# Side-chain changes in an antibody Fv against a bacterial DUF7716 protein

A tryptophan, lying beside a tyrosine in a helix near the end of the chain, was the most distinctive residue of the site studied here on a bacterial DUF7716 domain-containing protein. The site also included other aromatic rings, many acidic side chains and a few basic ones. The binder was an antibody Fv, made of a heavy-chain and a light-chain variable domain. Every structure and binding effect described here was predicted by computation, and none was measured.

Target sequence: MIKFIGIKNLIDSKENLSDYGFIYTLRNDDVETREGLLKCTFLLPENENDELLIESNKDYKNWLESPTFTDVVNNYMENHSDAATHSLINAVLHYWNHDDFLD

Starting design: VH: QVELVQSGAEVKKPGESLKISCKGSGYTFTYRNIGWVRQAPGKGLEWMGIIFPYDSKTRYSPSFQGQVTISADKSISTAYLQWSSLKASDTAMYYCATRRKSPDGLAYWGQGTLVTVSS VL: DIALTQPASVSGSPGQSITISCTGTSSDVGALDFLSWYQQHPGKAPKLMIYDVSKRLSGVSNRFSGSKSGNTASLTISGLQAEDEADYYCSSNNGSGSSIVFGGGTKLTVL

Residue numbers run sequentially along each chain and follow no antibody numbering scheme.

In the starting model, heavy-chain Lys101 lay against that tryptophan, target Trp96. Heavy-chain Arg32, Lys57 and Arg59 formed salt bridges with target Asp99, Glu51 and Glu55, respectively, while light-chain Asp33 paired with target Arg27 and light-chain Lys55 with target Glu32. Each variant was made from the best design so far, called the working design, and compared with it.

## Light-chain S98Y

Replacing light-chain Ser98 in CDR-L3 with tyrosine was predicted to boost binding. The serine had only grazed target Glu55, whereas the tyrosine rested against target Phe22 and formed a hydrogen bond with target Glu51. A ring tipped with a hydroxyl plausibly suited this patch, where aromatic and acidic groups lay together.

The antibody also shifted on the target. Heavy-chain Asn33 and Phe52 picked up contacts with target Glu65, and heavy-chain Tyr54 left target Asp19 and Tyr20, so the benefit may not have been purely local. This variant became the working design.

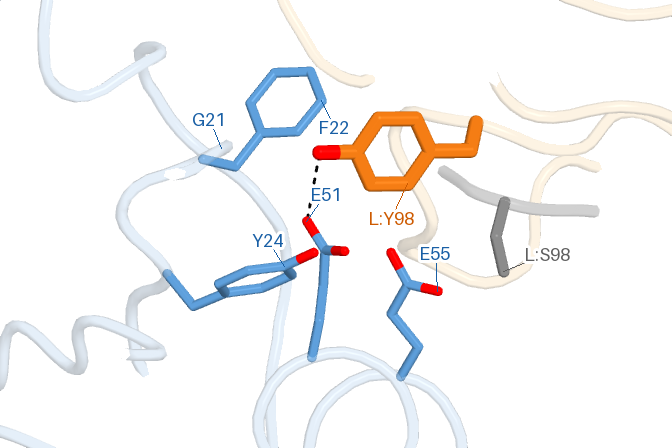
Light-chain S98Y, with the old side chain in gray, the new one in orange and target residues including Phe22, Glu51 and Glu55 in blue. Here and below, any dashes link polar atoms that lie close in one sampled model; the discussion ignores those that don't recur across predictions.

## Heavy-chain Y54L

Leucine in place of heavy-chain Tyr54, in CDR-H2, was predicted to diminish binding. The tyrosine had lain against target Pro67, but the leucine met target Asp19 instead. Nearby heavy-chain Phe52 also lost touch with the proline, although it gained contact with target Phe22. Aromatic rings often stack well on proline, and an aliphatic side chain beside an aspartate was probably a poor exchange. Tyr54 was kept.

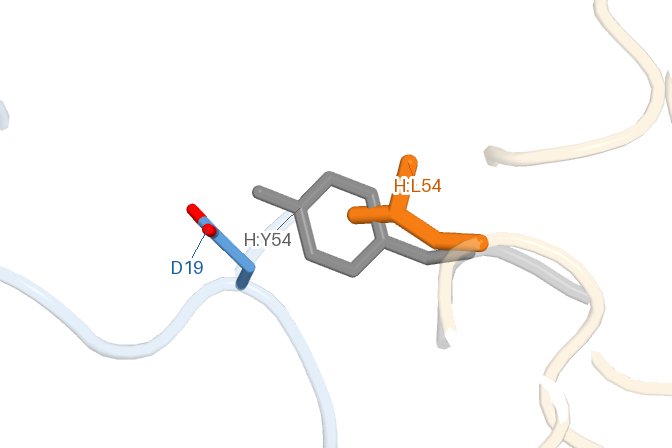
Heavy-chain Y54L beside target Asp19, with the old binder superimposed on the new pose.

## Heavy-chain K101R

The change from lysine to arginine at heavy-chain position 101, in CDR-H3, was predicted to be harmful. Arginine preserved the lysine's contact with target Trp96 and added a hydrogen bond to that residue's backbone. Elsewhere some contacts formed, but heavy-chain Asn33 lost its hydrogen bond to target Glu65. That loss may have outweighed the gains, though the contacts gave no clear explanation. The change was discarded.

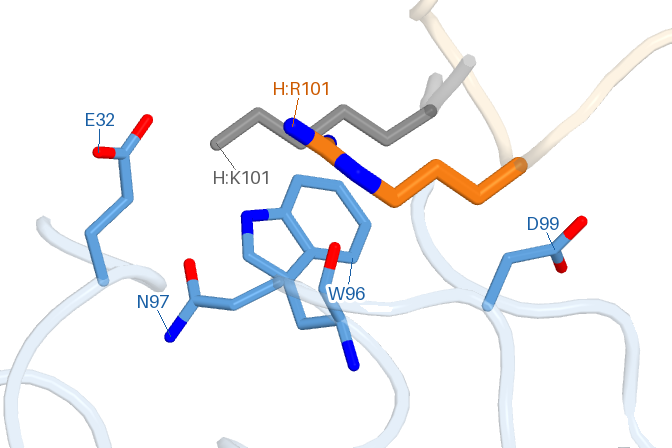
Heavy-chain K101R with target Glu32, Trp96, Asn97 and Asp99.

## Light-chain D28E

Lengthening light-chain Asp28 in CDR-L1 to glutamate was predicted to diminish binding. Both acids lay against target Lys58 and formed a salt bridge with it, so the contacts did not account for the difference. One possibility was that the extra methylene added flexibility without supplying a new interaction. The working design retained aspartate.

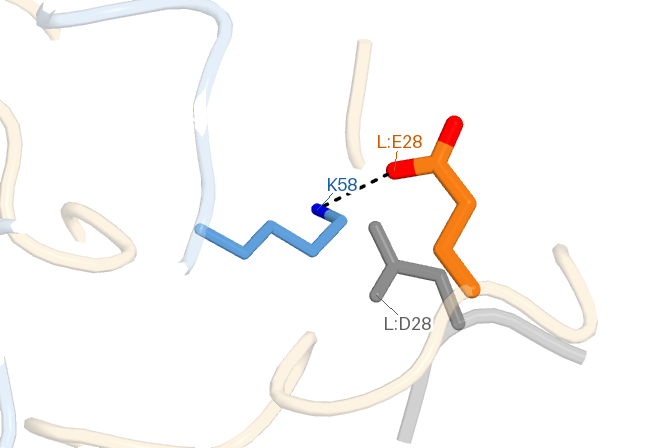
Light-chain D28E next to target Lys58.

## Heavy-chain K101W

Tryptophan at heavy-chain position 101 was predicted to be very harmful. The lysine had leaned on target Trp96, but with the substitution the antibody could not be placed reliably on the target, leaving no new contacts to interpret. The rigid, fused rings may have been too large or wrongly shaped for the space. This variant was set aside.

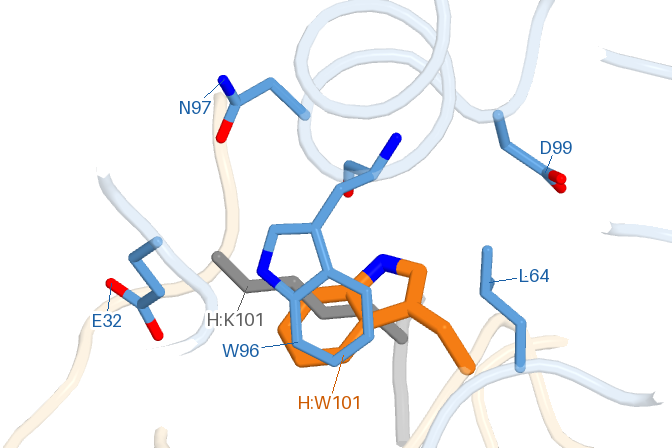
Heavy-chain K101W among target residues including Leu64, Trp96 and Asp99.

## Heavy-chain D55Y

Exchanging heavy-chain Asp55 in CDR-H2 for tyrosine was predicted to diminish binding sharply. The aspartate had made only glancing contact with target Asp19, and removing an acid so near another might have seemed attractive. Yet the tyrosine variant gave no dependable model of the complex, and the cause remained unclear. The aspartate, which may have helped to shape its own loop, stayed in place.

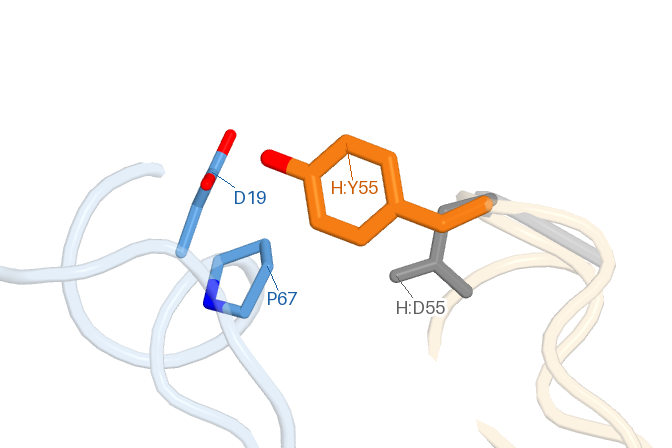
Heavy-chain D55Y near target Asp19 and Pro67, with the variant superimposed on the earlier design's pose.

## Heavy-chain R59K

Lysine in place of heavy-chain Arg59, also in CDR-H2, was predicted to be strongly harmful. Arginine had formed salt bridges with target Glu51 and Glu55, and lysine reached the same partners. Among the accompanying adjustments, heavy-chain Phe52 left target Pro67 and touched target Gly21.

Arginine's flat guanidinium group can donate hydrogen bonds across a broader front than lysine's amine, which may have mattered between neighboring carboxylates. The contacts alone did not explain so large an effect. Arg59 was retained.

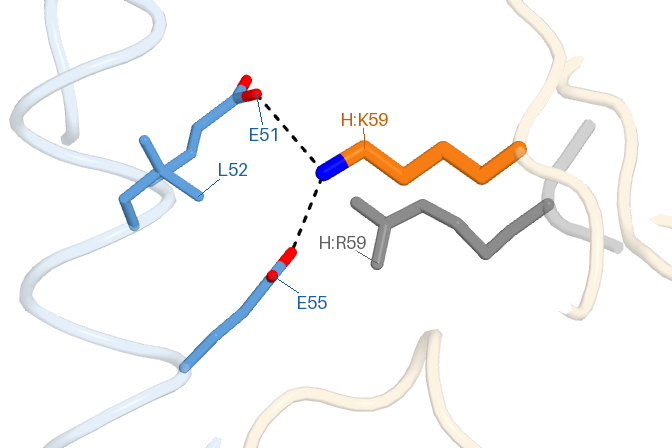
Heavy-chain R59K with target Glu51, Leu52 and Glu55.

## Heavy-chain R59Y

Changing the same heavy-chain arginine to tyrosine was predicted to diminish binding. The salt bridges to target Glu51 and Glu55 disappeared, and the tyrosine found no lasting partner. Heavy-chain Phe52 also lost contact with target Glu65.

Lost charge could not be the whole explanation at this position, because the neutral tyrosine fared less badly than the positive lysine. Together the variants suggested a preference for arginine's particular reach and geometry, and the working design kept it.

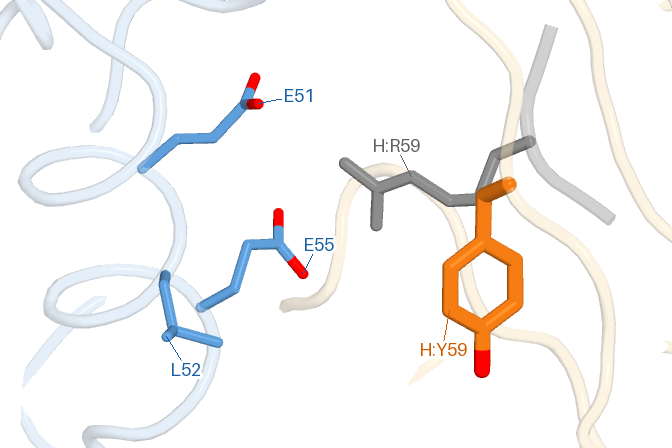
Heavy-chain R59Y alongside target Glu51, Leu52 and Glu55.

## Light-chain G95Q

Glutamine at light-chain position 95, a glycine in CDR-L3, was predicted to diminish binding greatly. The glycine's backbone had been hydrogen-bonded to the backbone of target Asn62, while the variant had no trustworthy bound arrangement. Main chains that approach so closely can leave little room for a side chain, and glycine also allows backbone angles that other residues resist. Either property could have been needed here, and Gly95 remained.

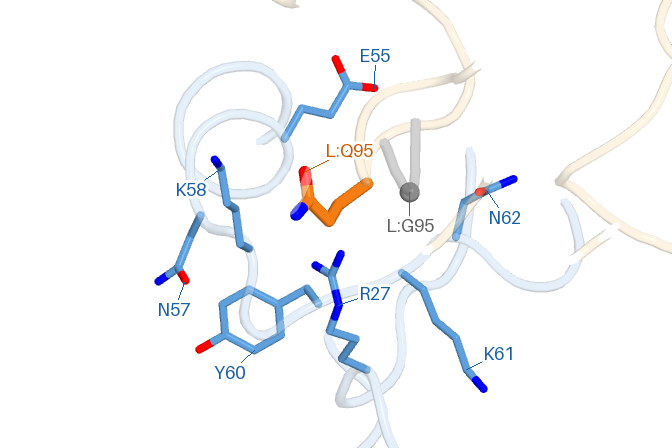
Light-chain G95Q overlaid on the earlier design's pose, with target residues including Arg27, Lys61 and Asn62.

## Heavy-chain Y31W

Enlarging heavy-chain Tyr31 in CDR-H1 to tryptophan was predicted to be severely harmful. The tyrosine had nestled against target Thr68, Asp71 and Phe101, hydrogen-bonding to Asp71 through its side chain and to target Tyr95 through its backbone. With tryptophan, the antibody's placement became uncertain. A wider ring system lacking the hydroxyl probably could not reproduce that fit, and the change was dropped.

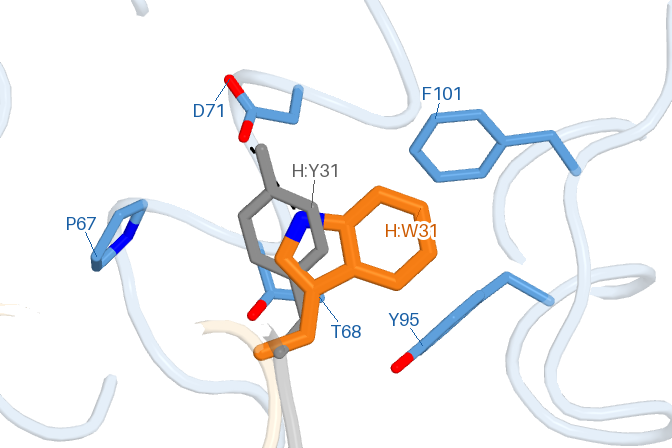
Heavy-chain Y31W with target Pro67, Thr68, Asp71, Tyr95 and Phe101.

## Heavy-chain K101Y

Tyrosine in place of heavy-chain Lys101 was predicted to boost binding greatly. Where lysine had rested only on target Trp96, tyrosine lay against target Trp63, Leu64, Tyr95 and Trp96 and formed a hydrogen bond with target Glu65. Elsewhere, heavy-chain Arg99 gained a hydrogen bond to target Asn62, heavy-chain Arg100 a salt bridge to target Asp99, and light-chain Gly97 a backbone hydrogen bond to target Glu55.

This part of the target appeared to be a largely nonpolar pocket with an acid at its edge, well matched by a phenol ring. Aromatic character alone seemed insufficient, given the result with tryptophan. The variant, carrying light-chain S98Y + heavy-chain K101Y, became the working design.

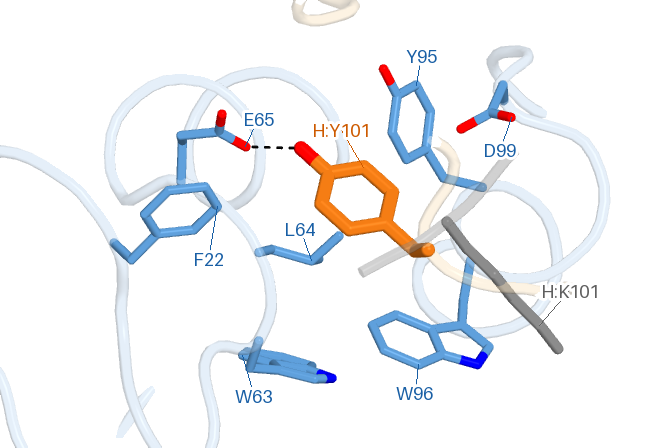
Heavy-chain K101Y among target residues including Trp63, Leu64, Glu65, Tyr95 and Trp96.

## Light-chain K55R

Substituting arginine for light-chain Lys55 in CDR-L2 was predicted to be highly harmful. The lysine had formed a salt bridge with target Glu32. Arginine could in principle have done the same, but no reliable complex emerged, so the reason was unresolved. As at heavy-chain position 59, side chains of equal charge were not interchangeable in the models. Lys55 was kept.

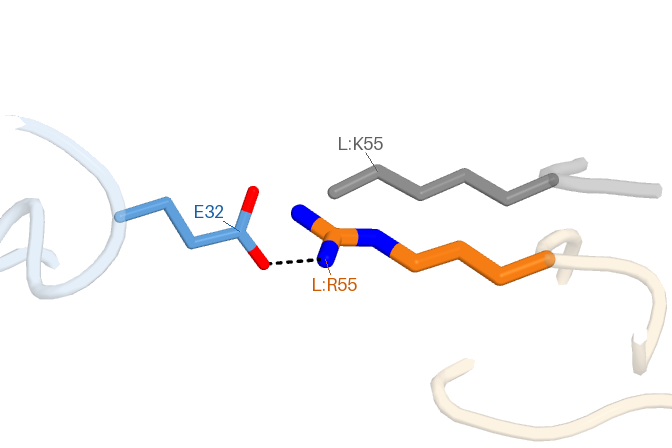
Light-chain K55R beside target Glu32.

## Light-chain G30W

Replacing light-chain Gly30 in CDR-L1 with tryptophan was predicted to diminish binding steeply. The glycine's backbone had made a hydrogen bond with target Arg27. Tryptophan gave this up and lay against target Lys58, and light-chain Asn94 lost its own hydrogen bond to the same arginine. The bulky side chain seemed to disrupt a polar network for which the new packing was little compensation. The working design was left unchanged.

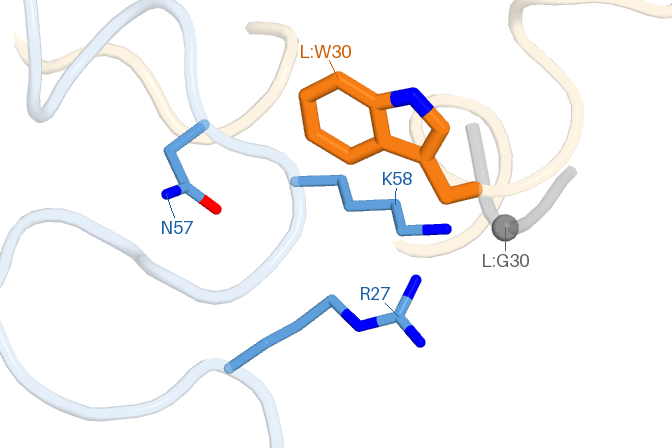
Light-chain G30W with target Arg27, Asn57 and Lys58.

## Heavy-chain Y101G

Reducing heavy-chain Tyr101 to glycine was predicted to be very harmful. The ring's contacts with target Trp63, Leu64, Tyr95 and Trp96 vanished along with its hydrogen bond to target Glu65, and glycine offered only a backbone hydrogen bond to target Asp99. Heavy-chain Pro103 moved against target Trp96 and heavy-chain Arg99 paired with target Glu65, apparently without making up the loss. The result supported the inference that the tyrosine side chain anchored this region, and Tyr101 stayed.

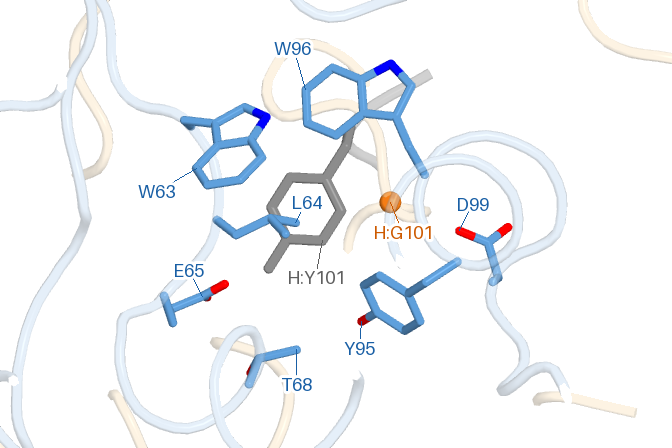
Heavy-chain Y101G with target residues including Trp63, Glu65, Trp96 and Asp99.

## Heavy-chain N33Y

Tyrosine in place of heavy-chain Asn33, in CDR-H1, was predicted to diminish binding by a wide margin. Asparagine had formed a hydrogen bond with target Glu65. Tyrosine bonded to that glutamate through its backbone and reached target Phe22, but the antibody shifted. Heavy-chain Tyr31 lost its backbone hydrogen bond to target Tyr95, heavy-chain Arg32 its packing against target Asp99, and heavy-chain Arg99 its hydrogen bond to target Asn62. Making room for the ring probably cost more than the new contacts returned, and Asn33 was retained.

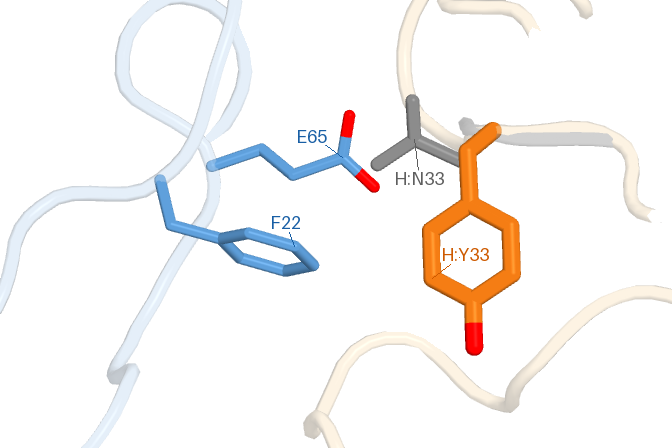
Heavy-chain N33Y near target Phe22 and Glu65, with the old binder superimposed on the new pose.

## Light-chain S98Y + heavy-chain K101Y

The best design overall carried light-chain S98Y + heavy-chain K101Y. Together these changes were predicted to boost binding far above that of the starting design, and the interface was modelled with confidence.

Final design: VH: QVELVQSGAEVKKPGESLKISCKGSGYTFTYRNIGWVRQAPGKGLEWMGIIFPYDSKTRYSPSFQGQVTISADKSISTAYLQWSSLKASDTAMYYCATRRYSPDGLAYWGQGTLVTVSS VL: DIALTQPASVSGSPGQSITISCTGTSSDVGALDFLSWYQQHPGKAPKLMIYDVSKRLSGVSNRFSGSKSGNTASLTISGLQAEDEADYYCSSNNGSGYSIVFGGGTKLTVL

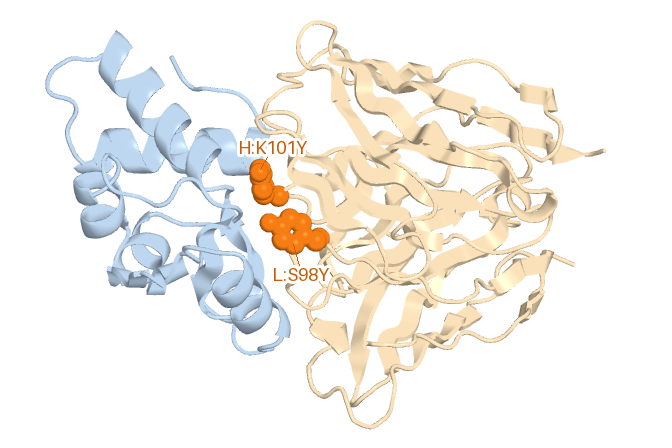
The whole final complex, with the target in pale blue, the binder in pale orange and the side chains changed by light-chain S98Y + heavy-chain K101Y as orange spheres.

Against this target, the predictions favored tyrosine where a ring could meet nonpolar surface while its hydroxyl reached an acid. Heavy-chain Tyr101 did so at target Trp96 and Glu65, light-chain Tyr98 at target Phe22 and Glu51, and heavy-chain Tyr31 at target Phe101 and Asp71. Tyrosine was also preferred to leucine at heavy-chain position 54, against target Pro67.

Around those rings, the models favored particular charged residues: heavy-chain Arg59 facing target Glu51, light-chain Lys55 facing target Glu32, and aspartate over glutamate at light-chain position 28. They preferred compact polar side chains at heavy-chain Asn33 and Asp55, and glycine at light-chain positions 30 and 95, where the backbone itself bonded to target Arg27 and Asn62.

The predictions argued against adding bulk at those small residues, placing tryptophan at heavy-chain position 31 or 101, and assuming that a change would be harmless because it conserved charge.